# Side-chain substitutions in a minibinder against the GAF domain of a Nif-specific regulatory protein

The binder covered a largely helical surface on the GAF domain of the Nif-specific regulatory protein from *Azorhizobium caulinodans*, a nonpolar patch bordered by polar and charged side chains. All structures and binding effects described here were predicted by models, and none was measured experimentally.

Target sequence: RLEVTLANVVNVLSSMLQMRHGMICILDSEGDPDMVATTGWTPEMAGQIRAHVPQKAIDQIVATQMPLVVQDVTADPLFAGHEDLFGPPEEATVSFIGVPIKADHHVMGTLSIDRIWDGTARFRFDEDVRFLTMVANLVGQTV

Starting design, a three-helix minibinder of 70 residues: SYAIALNFFIQLGRRAGPEERKVLDSQLERLKEMYRKSKSKRERKELKSAVEALEEAKRIGKEERKRRGE

Folding the sequences together gives this model.
């Protein structure tokens, strides 16, 4: 029931944030993915996502307990090896925004989106981070 | 389905403090602008659903604060 609820939450968020992909990742006690809810990937790719989550980016969010903004995933070593699921389809640039899901001062997971930048003005990351943080805080209280 | 997520967003509105309400208002304004500019029937349907979810979240939050005497 929780997994279905989280999947619907990320799906509605895709409409609100003009995202390419969305992901909620709930972690086990060792910091590895336990539950992953996604939107935007094909069913075949979504079936593989648990083995291909961007673990270094997730680890950084957990360690810092702070949002992570990566303006170009191809230029950031946190995404090395994740080009098939997170890389741009062509010459586009893909940005990533991830926020911690917290409960009782612990990061229990991450909420993230990625989005294609098409050469226009920069995205307003600060507003996106604030909204995602609100959603993530509620997810943490629900889990 | 979208209806399953609606309760989640209602709770978001119930819990929003003053600063968070400003974020919700800003996001709602952004979605309405996207709706006005969109020409895709599918996108317009999705945007309308998102607008309705945030408007309902805001309405429920306002009723809750009124009931508490805020």
């Amino acid at each position: 029931r929780l997994e279905v609820t989280l999947a619907n939450v990320v799906n509605v968020l895709s409409s609100m944030l003009q995202m390419r992909h969305g992901m909620i990742c709930i972690l086990d006690s060792e910091g590895d993915p336990d539950m992953v809810a996604t939107t935007g990937w094909t069913p075949e790719m979504a079936g593989q996502i648990r083995a291909h989550v961007p673990q270094k980016a997730i680890d950084q969010i957990v360690a810092t307990q702070m949002p992570l903004v990566v303006q170009d995933v191809t230029a950031d070593p946190l995404f090395a090896g994740h080009e098939d699921l997170f890389g741009p389809p062509e010459e586009a640039t893909v940005s990533f925004i991830g926020v911690p899901i917290k409960a009782d001062h612990h990061v229990m997971g991450t909420l993230s989106i990625d989005r294609i930048w098409d050469g226009t003005a920069r995205f307003r990351f600060d507003e996106d981070v604030r909204f995602l943080t609100m959603v993530a805080n509620l997810v943490g209280q629900t889990v | 389905s979208y209806a399953i997520a609606l309760n989640f967003f209602i709770q978001l509105g119930r819990r929003a403090g003053p600063e968070e309400r400003k974020v919700l208002d800003s996001q709602l304004e952004r979605l309405k602008e996207m709706y006005r500019k969109s020409k895709s029937k599918r996108e317009r349907k999705e945007l309308k659903s998102a607008v309705e979810a945030l408007e309902e979240a805001k309405r429920i939050g306002k009723e809750e604060r009124k009931r508490r005497g805020e």

On the target, one helical stretch contributed Asn8, Val9, Val12 and Met16, followed by a loop bearing Gln18. Another contributed Asp128, Arg130, Phe131, Met134, Val135 and Leu138. The binder's first two helices supplied most of the contacts, while its third reached Met16. Each variant was made from, and compared with, the best design so far, termed the reference. All substitutions were in the binder.

## 1. Ser1Thr and Val23Ala

Ser1Thr with Val23Ala was predicted to be strongly deleterious. In the reference, Ser1 only grazed the target's Asn8, whereas Val23, in helix 2, rested against its Arg130, Phe131 and Met134. The variant could not be placed reliably. Alanine may have left this site underfilled, although neither substitution was tested alone.

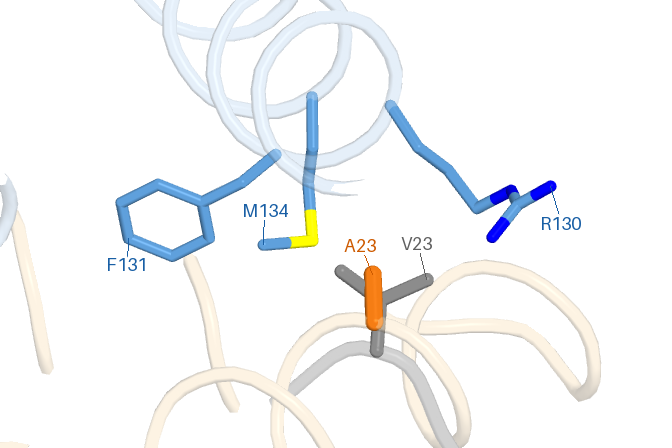
Val23Ala beside Arg130, Phe131 and Met134, with the old side chain in gray, the new one in orange and target residues in blue. Throughout, dashed lines are the polar contacts of just the one model drawn; the discussion ignores those that don't recur across predictions.

## 2. Val23Met and Gln27Leu

Combining Val23Met with Gln27Leu gave a much poorer predicted binder, with no dependable binding mode. Gln27, also in helix 2, had contacted the target's Phe131 and hydrogen-bonded to its Met16 backbone. Leucine cannot form that bond, and methionine may have fitted the valine site badly.

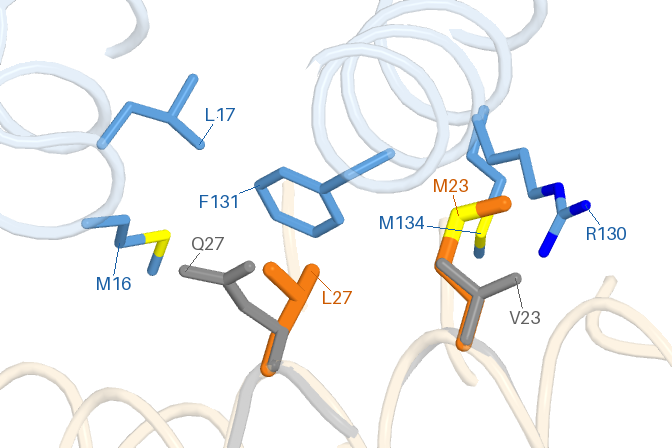
Val23Met and Gln27Leu, superposed on the reference pose, near target Met16, Phe131 and Met134.

## 3. Ile10Leu and Gln27Met

Ile10Leu together with Gln27Met was predicted to improve binding, and became the reference. Position 10, in helix 1, had no lasting target contact in either form. Met27 exchanged the backbone hydrogen bond for contact with the target's Leu17 while retaining Phe131, and the binder's Arg15 lost its packing against Gln141. A flexible nonpolar chain plausibly suited these hydrophobic neighbours, though Leu10 may have contributed indirectly.

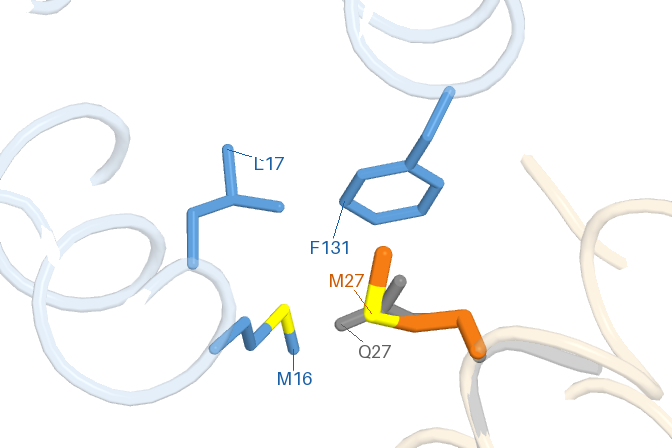
Gln27Met with target Met16, Leu17 and Phe131.

## 4. Glu20Ser and Arg30Tyr

The pair Glu20Ser and Arg30Tyr was expected to reduce affinity sharply, and left the complex poorly defined. Both lie in helix 2, where Glu20 had lain against the target's Met134 and Arg30 had formed a salt bridge with its Asp128, despite the nearby positive charge of Arg115. Losing either interaction could have been responsible.

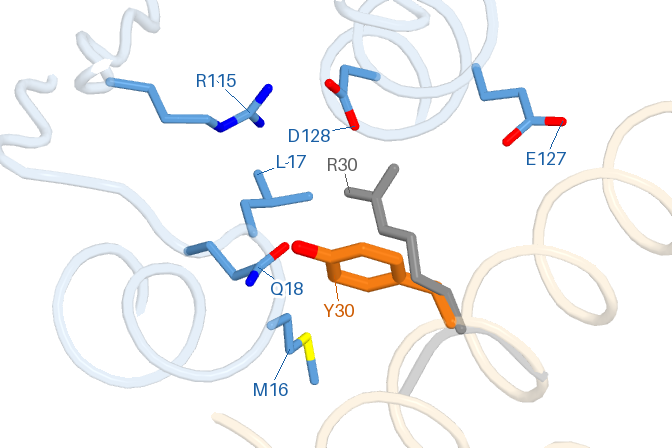
Arg30Tyr, superposed on the reference pose, near target Arg115, Glu127 and Asp128.

## 5. Val23Trp and Ser26Asn

Val23Trp with Ser26Asn was predicted to be highly damaging. No reliable pose emerged. Ser26, in helix 2, had only brushed the target's Glu127, so crowding by tryptophan against Arg130, Phe131 and Met134 seemed the likelier, though unproven, cause.

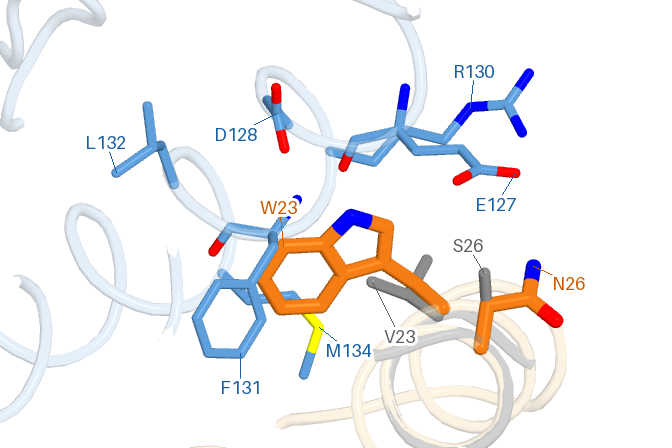
Val23Trp and Ser26Asn, superposed on the reference pose, near target Glu127, Arg130, Phe131 and Met134.

## 6. Phe8Leu and Met27Ala

Introducing Phe8Leu and Met27Ala was predicted to impair binding severely. From helix 1, Phe8 had engaged the target's Val9, Val135, Leu138 and Val139, while Met27 had covered Leu17 and Phe131. The variant's placement was uncertain, perhaps because both substitutions withdrew hydrophobic bulk from the interface.

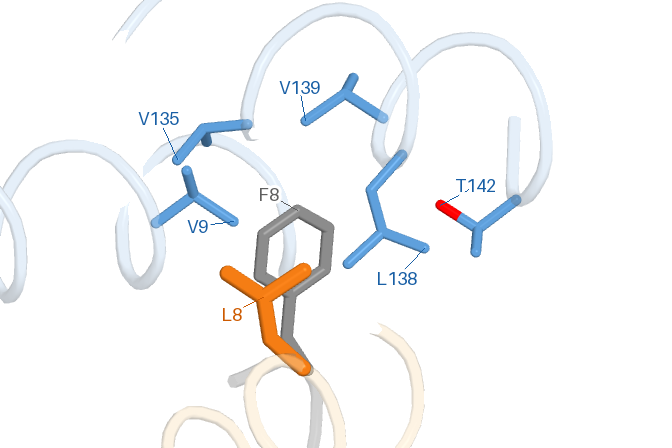
Phe8Leu among target Val9, Val135, Leu138 and Val139.

## 7. Glu46Arg

Glu46Arg was predicted to be neutral, and was not retained. Glutamate and arginine alike made only glancing contact from helix 3 with the target's Ser15, so reversing the charge brought no evident new interaction in this setting.

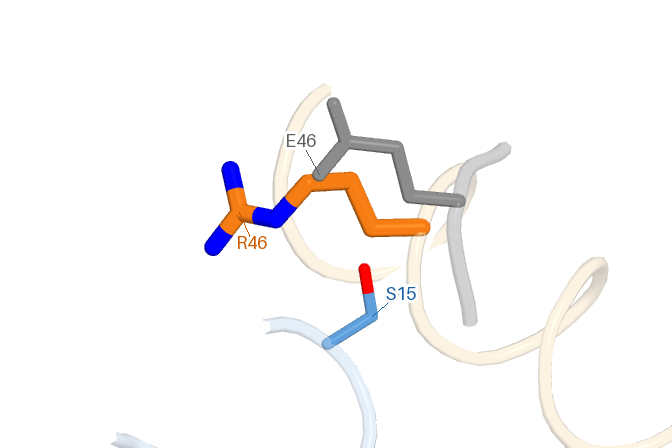
Glu46Arg beside target Ser15.

## 8. Arg15Val and Met34Arg

Arg15Val combined with Met34Arg was predicted to be beneficial, and both were carried forward. In helix 1, Arg15 had contacted the target's Leu138 and hydrogen-bonded to Gln141, which valine scarcely reached. In helix 2, Arg34 kept methionine's contact with Gln18 and added a hydrogen bond to the Met16 backbone. This bond, from a long donor suited to reaching a main-chain carbonyl, was the more plausible source of the gain.

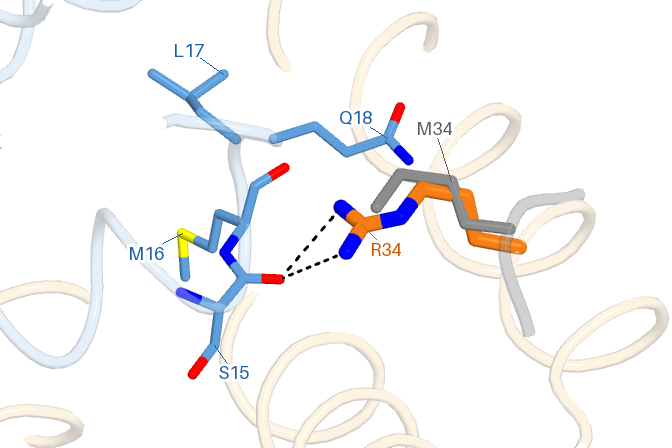
Met34Arg with target Ser15, Met16, Leu17 and Gln18.

## 9. Glu20Phe and Ala50Leu

The variant carrying Glu20Phe and Ala50Leu was a poorer predicted binder. Phe20 still met the target's Met134, and Leu50, in helix 3, extended alanine's contact with Met16 to Ser15. Helix 1 contacts also shifted, with the binder's Ala5 leaving Asn8 and Val12 as its Ile4 gained Asn8. These changes did not reveal which substitution was at fault.

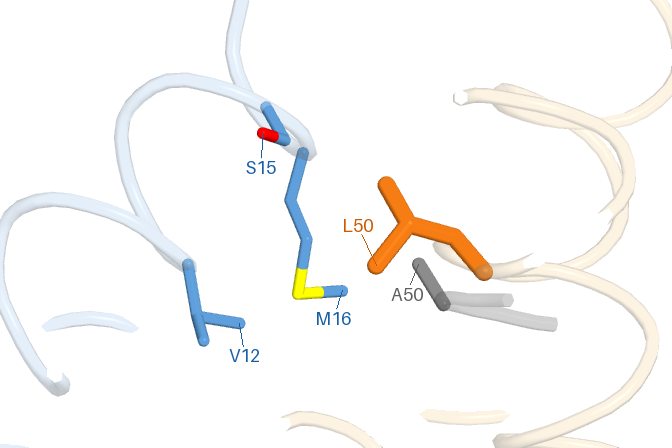
Ala50Leu near target Val12, Ser15 and Met16.

## 10. Ser1Trp

Ser1Trp alone was expected to reduce affinity substantially. At the binder's N-terminus, tryptophan made fuller contact with the target's Asn8 than serine had, but the binder's Phe9 lost contact with Val9. The bulky ring may have disturbed the seating of helix 1, although the contacts hardly accounted for so large an effect.

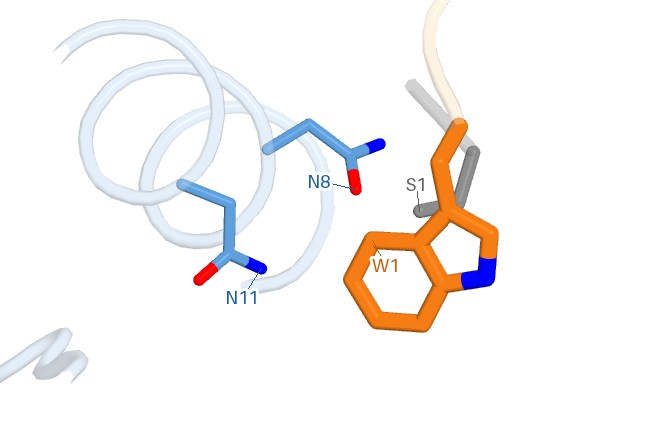
Ser1Trp beside target Asn8 and Asn11.

## 11. Phe8Tyr

Phe8Tyr was predicted to be tolerated, without an advantage, and the reference kept phenylalanine. Close contact with the target's Val9, Leu138 and Val139 gave way to light contact with Thr5, Leu138 and Thr142. The site apparently accepted another aromatic ring, though why the looser fit cost nothing was unclear.

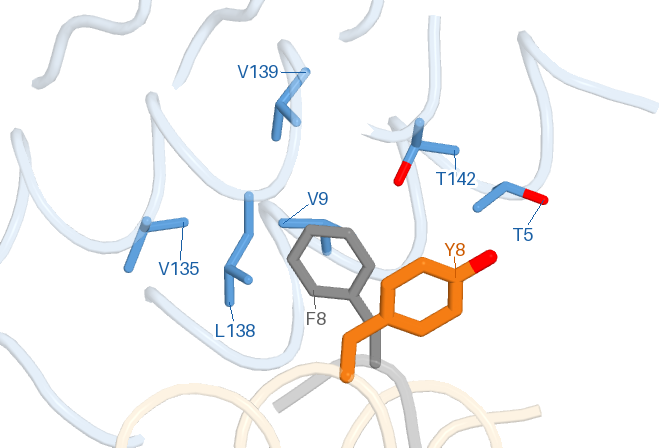
Phe8Tyr among target Thr5, Val9, Leu138, Val139 and Thr142.

## 12. Glu46Arg

Glu46Arg, now in a reference containing Val15 and Arg34, was predicted to be advantageous and was adopted. Where glutamate had skimmed the target's Ser15, arginine lay against it and hydrogen-bonded to Ser14, Ser15 and the Asn11 backbone. The binder's Ala50 also gained contact with Ser15. The contrast with variant 7 suggested that the intervening substitutions had allowed the guanidinium group to engage this polar rim.

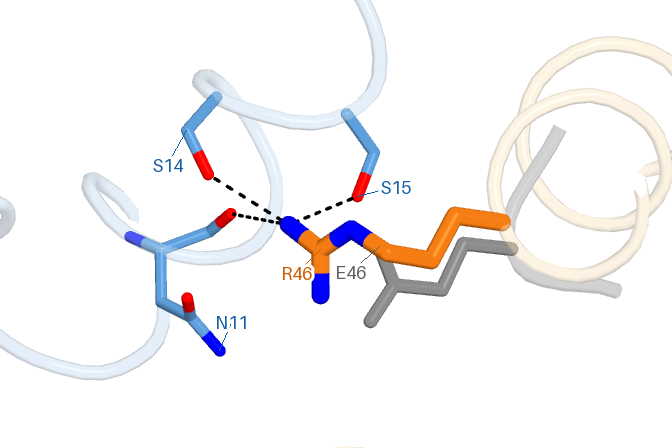
Glu46Arg with target Asn11, Ser14 and Ser15.

## 13. Glu20Met

On its own, Glu20Met was predicted to be strongly deleterious. Methionine preserved the contact with the target's Met134, but the binder's Val23 lost that residue and its Leu12 lost Val135. Glutamate may have helped to position the helices, or complemented the target's nearby Arg130, although no salt bridge was evident.

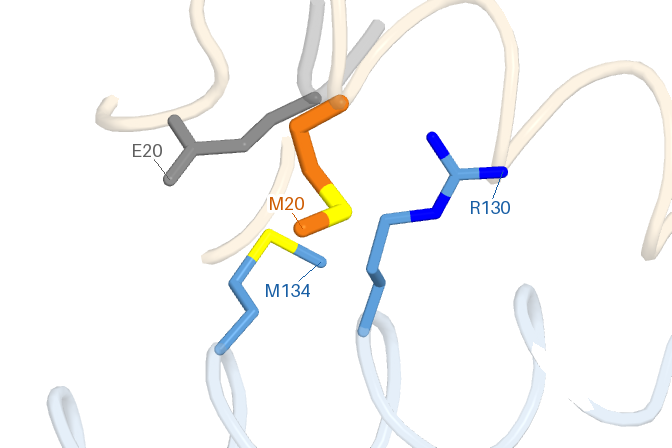
Glu20Met near target Arg130 and Met134.

## 14. Ala5Val and Glu20Gln

Ala5Val with Glu20Gln was predicted to impair binding. Ala5, in helix 1, had sat against the target's Asn8 and Val9, whereas valine only grazed Val12, and the binder's Ser1 lost a backbone hydrogen bond to Asn8. Gln20 stayed against Met134 but lacked glutamate's charge. Either the added bulk or the neutralization could have mattered.

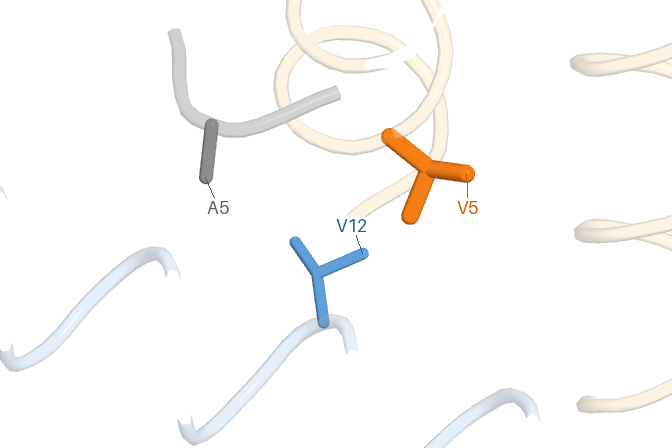
Ala5Val beside target Val12, with the earlier binder superposed on the new pose.

## 15. Arg34Gln

Arg34Gln was expected to reduce affinity. Glutamine retained contact with the target's Gln18 but not the hydrogen bond to the Met16 backbone, and the binder's Arg46 no longer nestled against Ser15. This single substitution supported the inference that arginine's reach to the backbone was valuable.

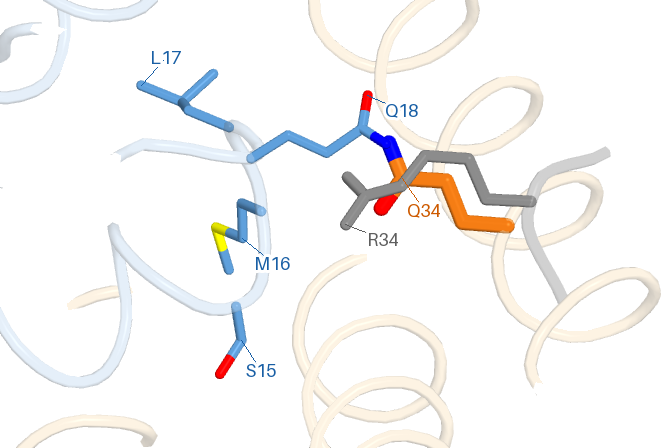
Arg34Gln with target Ser15, Met16, Leu17 and Gln18.

## 16. Val15Met and Leu31Phe

Together, Val15Met and Leu31Phe produced a far poorer predicted binder. Met15 reached the target's Leu138, and Phe31, in helix 2, contacted Met16 as leucine had. However, the binder's Ala5, Leu6 and Phe9 lost contact with Val9, Val12 and Val135, respectively. The rigid ring may have wedged helix 1 away, but its effect was not isolated.

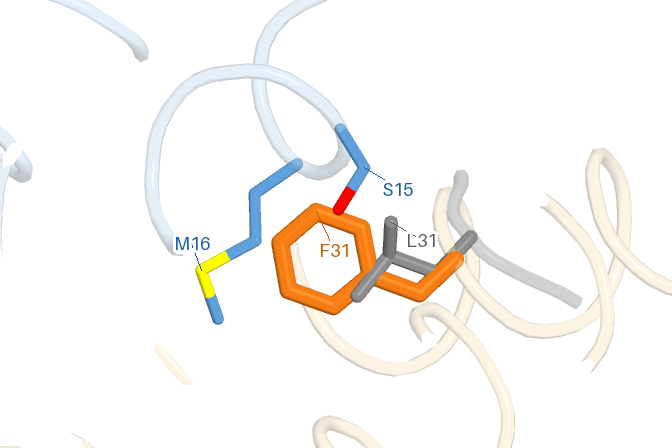
Leu31Phe beside target Ser15 and Met16.

## 17. Leu12Thr and Arg34His

Leu12Thr with Arg34His was predicted to be very damaging. Leu12, in helix 1, had spanned the target's Phe131, Met134, Val135 and Leu138, while the smaller, polar threonine merely brushed Leu138. His34 hydrogen-bonded to Gln18 instead of the Met16 backbone, and the binder's Arg46 lost its bonds to Asn11 and Ser14. Both the hydrophobic centre and the polar rim thus appeared weakened.

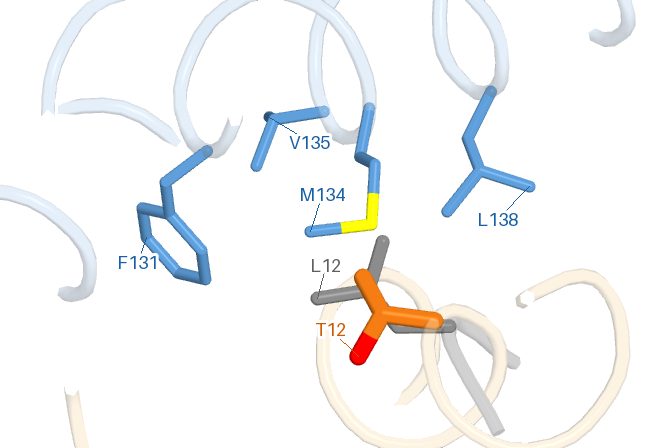
Leu12Thr among target Phe131, Met134, Val135 and Leu138.

## 18. Val15Arg and Ala50Leu

Val15Arg with Ala50Leu was expected to enhance affinity, and became the reference. The restored Arg15 lay along the target's Leu138, and Leu50 contacted Ser15 and Met16, presumably covering them more fully than alanine. The binder's Arg34 gained a hydrogen bond to the Ser15 backbone, while contacts near the N-terminus rearranged. Credit could not be divided, but leucine was evidently acceptable here, casting suspicion on Glu20Phe in variant 9.

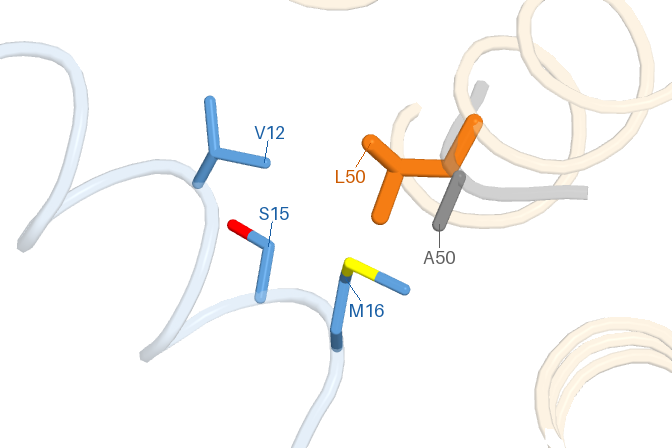
Ala50Leu with target Val12, Ser15 and Met16.

## 19. Glu20Asp and Met27Asn

Glu20Asp with Met27Asn was predicted to be deleterious, and was not kept. The new side chains still contacted the target's Met134 and Phe131, respectively, so contacts alone did not explain the outcome. Both are shorter, and asparagine is more polar than methionine, which may have weakened their packing.

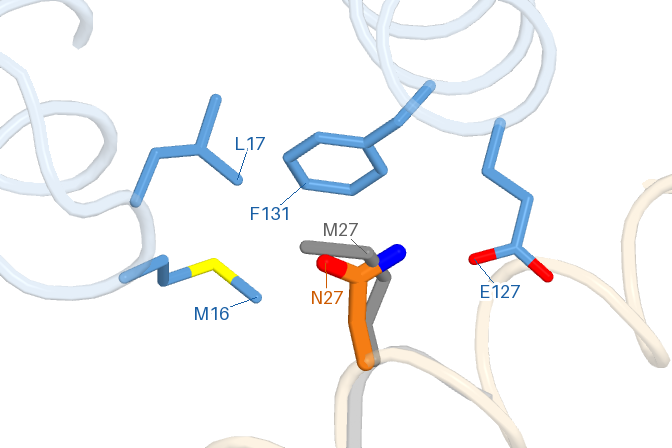
Met27Asn near target Met16, Leu17, Glu127 and Phe131.

## The final design and the preferences of the target

Variant 18 was the best design overall, a far better predicted binder than the starting design, with a confidently modelled interface. Its net substitutions were Ile10Leu, Gln27Met, Met34Arg, Glu46Arg and Ala50Leu.

Final sequence: SYAIALNFFLQLGRRAGPEERKVLDSMLERLKERYRKSKSKRERKRLKSLVEALEEAKRIGKEERKRRGE

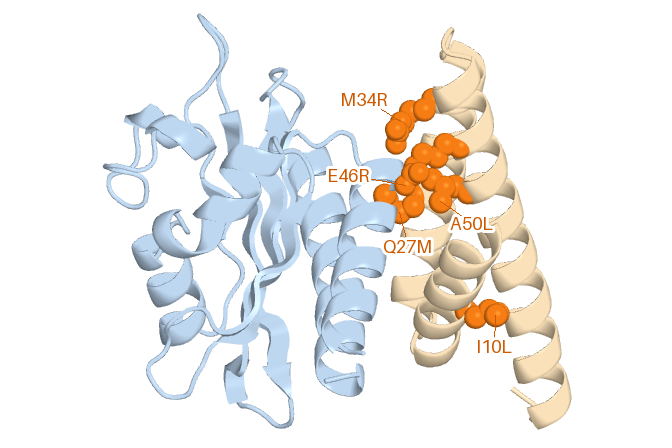
The final complex, with the target in pale blue, the binder in pale orange and side chains that differ from the start as orange spheres.

The predictions favored a closely fitted hydrophobic centre. This comprised an aromatic residue at binder position 8 near the target's Val9 and Leu138, Leu12 against Met134, Val135 and Leu138, and the compact Val23 and flexible Met27 against Phe131. Phe9, Leu31 and Leu50 gathered around the target's Met16. Much of this evidence came from paired substitutions, and Phe9 was never varied.

At the rim, the models favored long charged side chains. The binder's Arg34 reached the target backbone at Ser15 and Met16, and Arg46 lay beside Ser15, although it helped only after other substitutions. Arg30 formed salt bridges with the target's Glu127 and Asp128. Glu20, beside Met134, appeared best left alone, since every variant replacing it fared worse.

The predictions argued against tryptophan at the binder's N-terminus, methionine at position 20 and glutamine at position 34. More tentatively, they disfavored resizing Val23, enlarging Ala5 or Leu31, removing the charge of Arg30, and placing small or polar side chains at positions 12 and 27.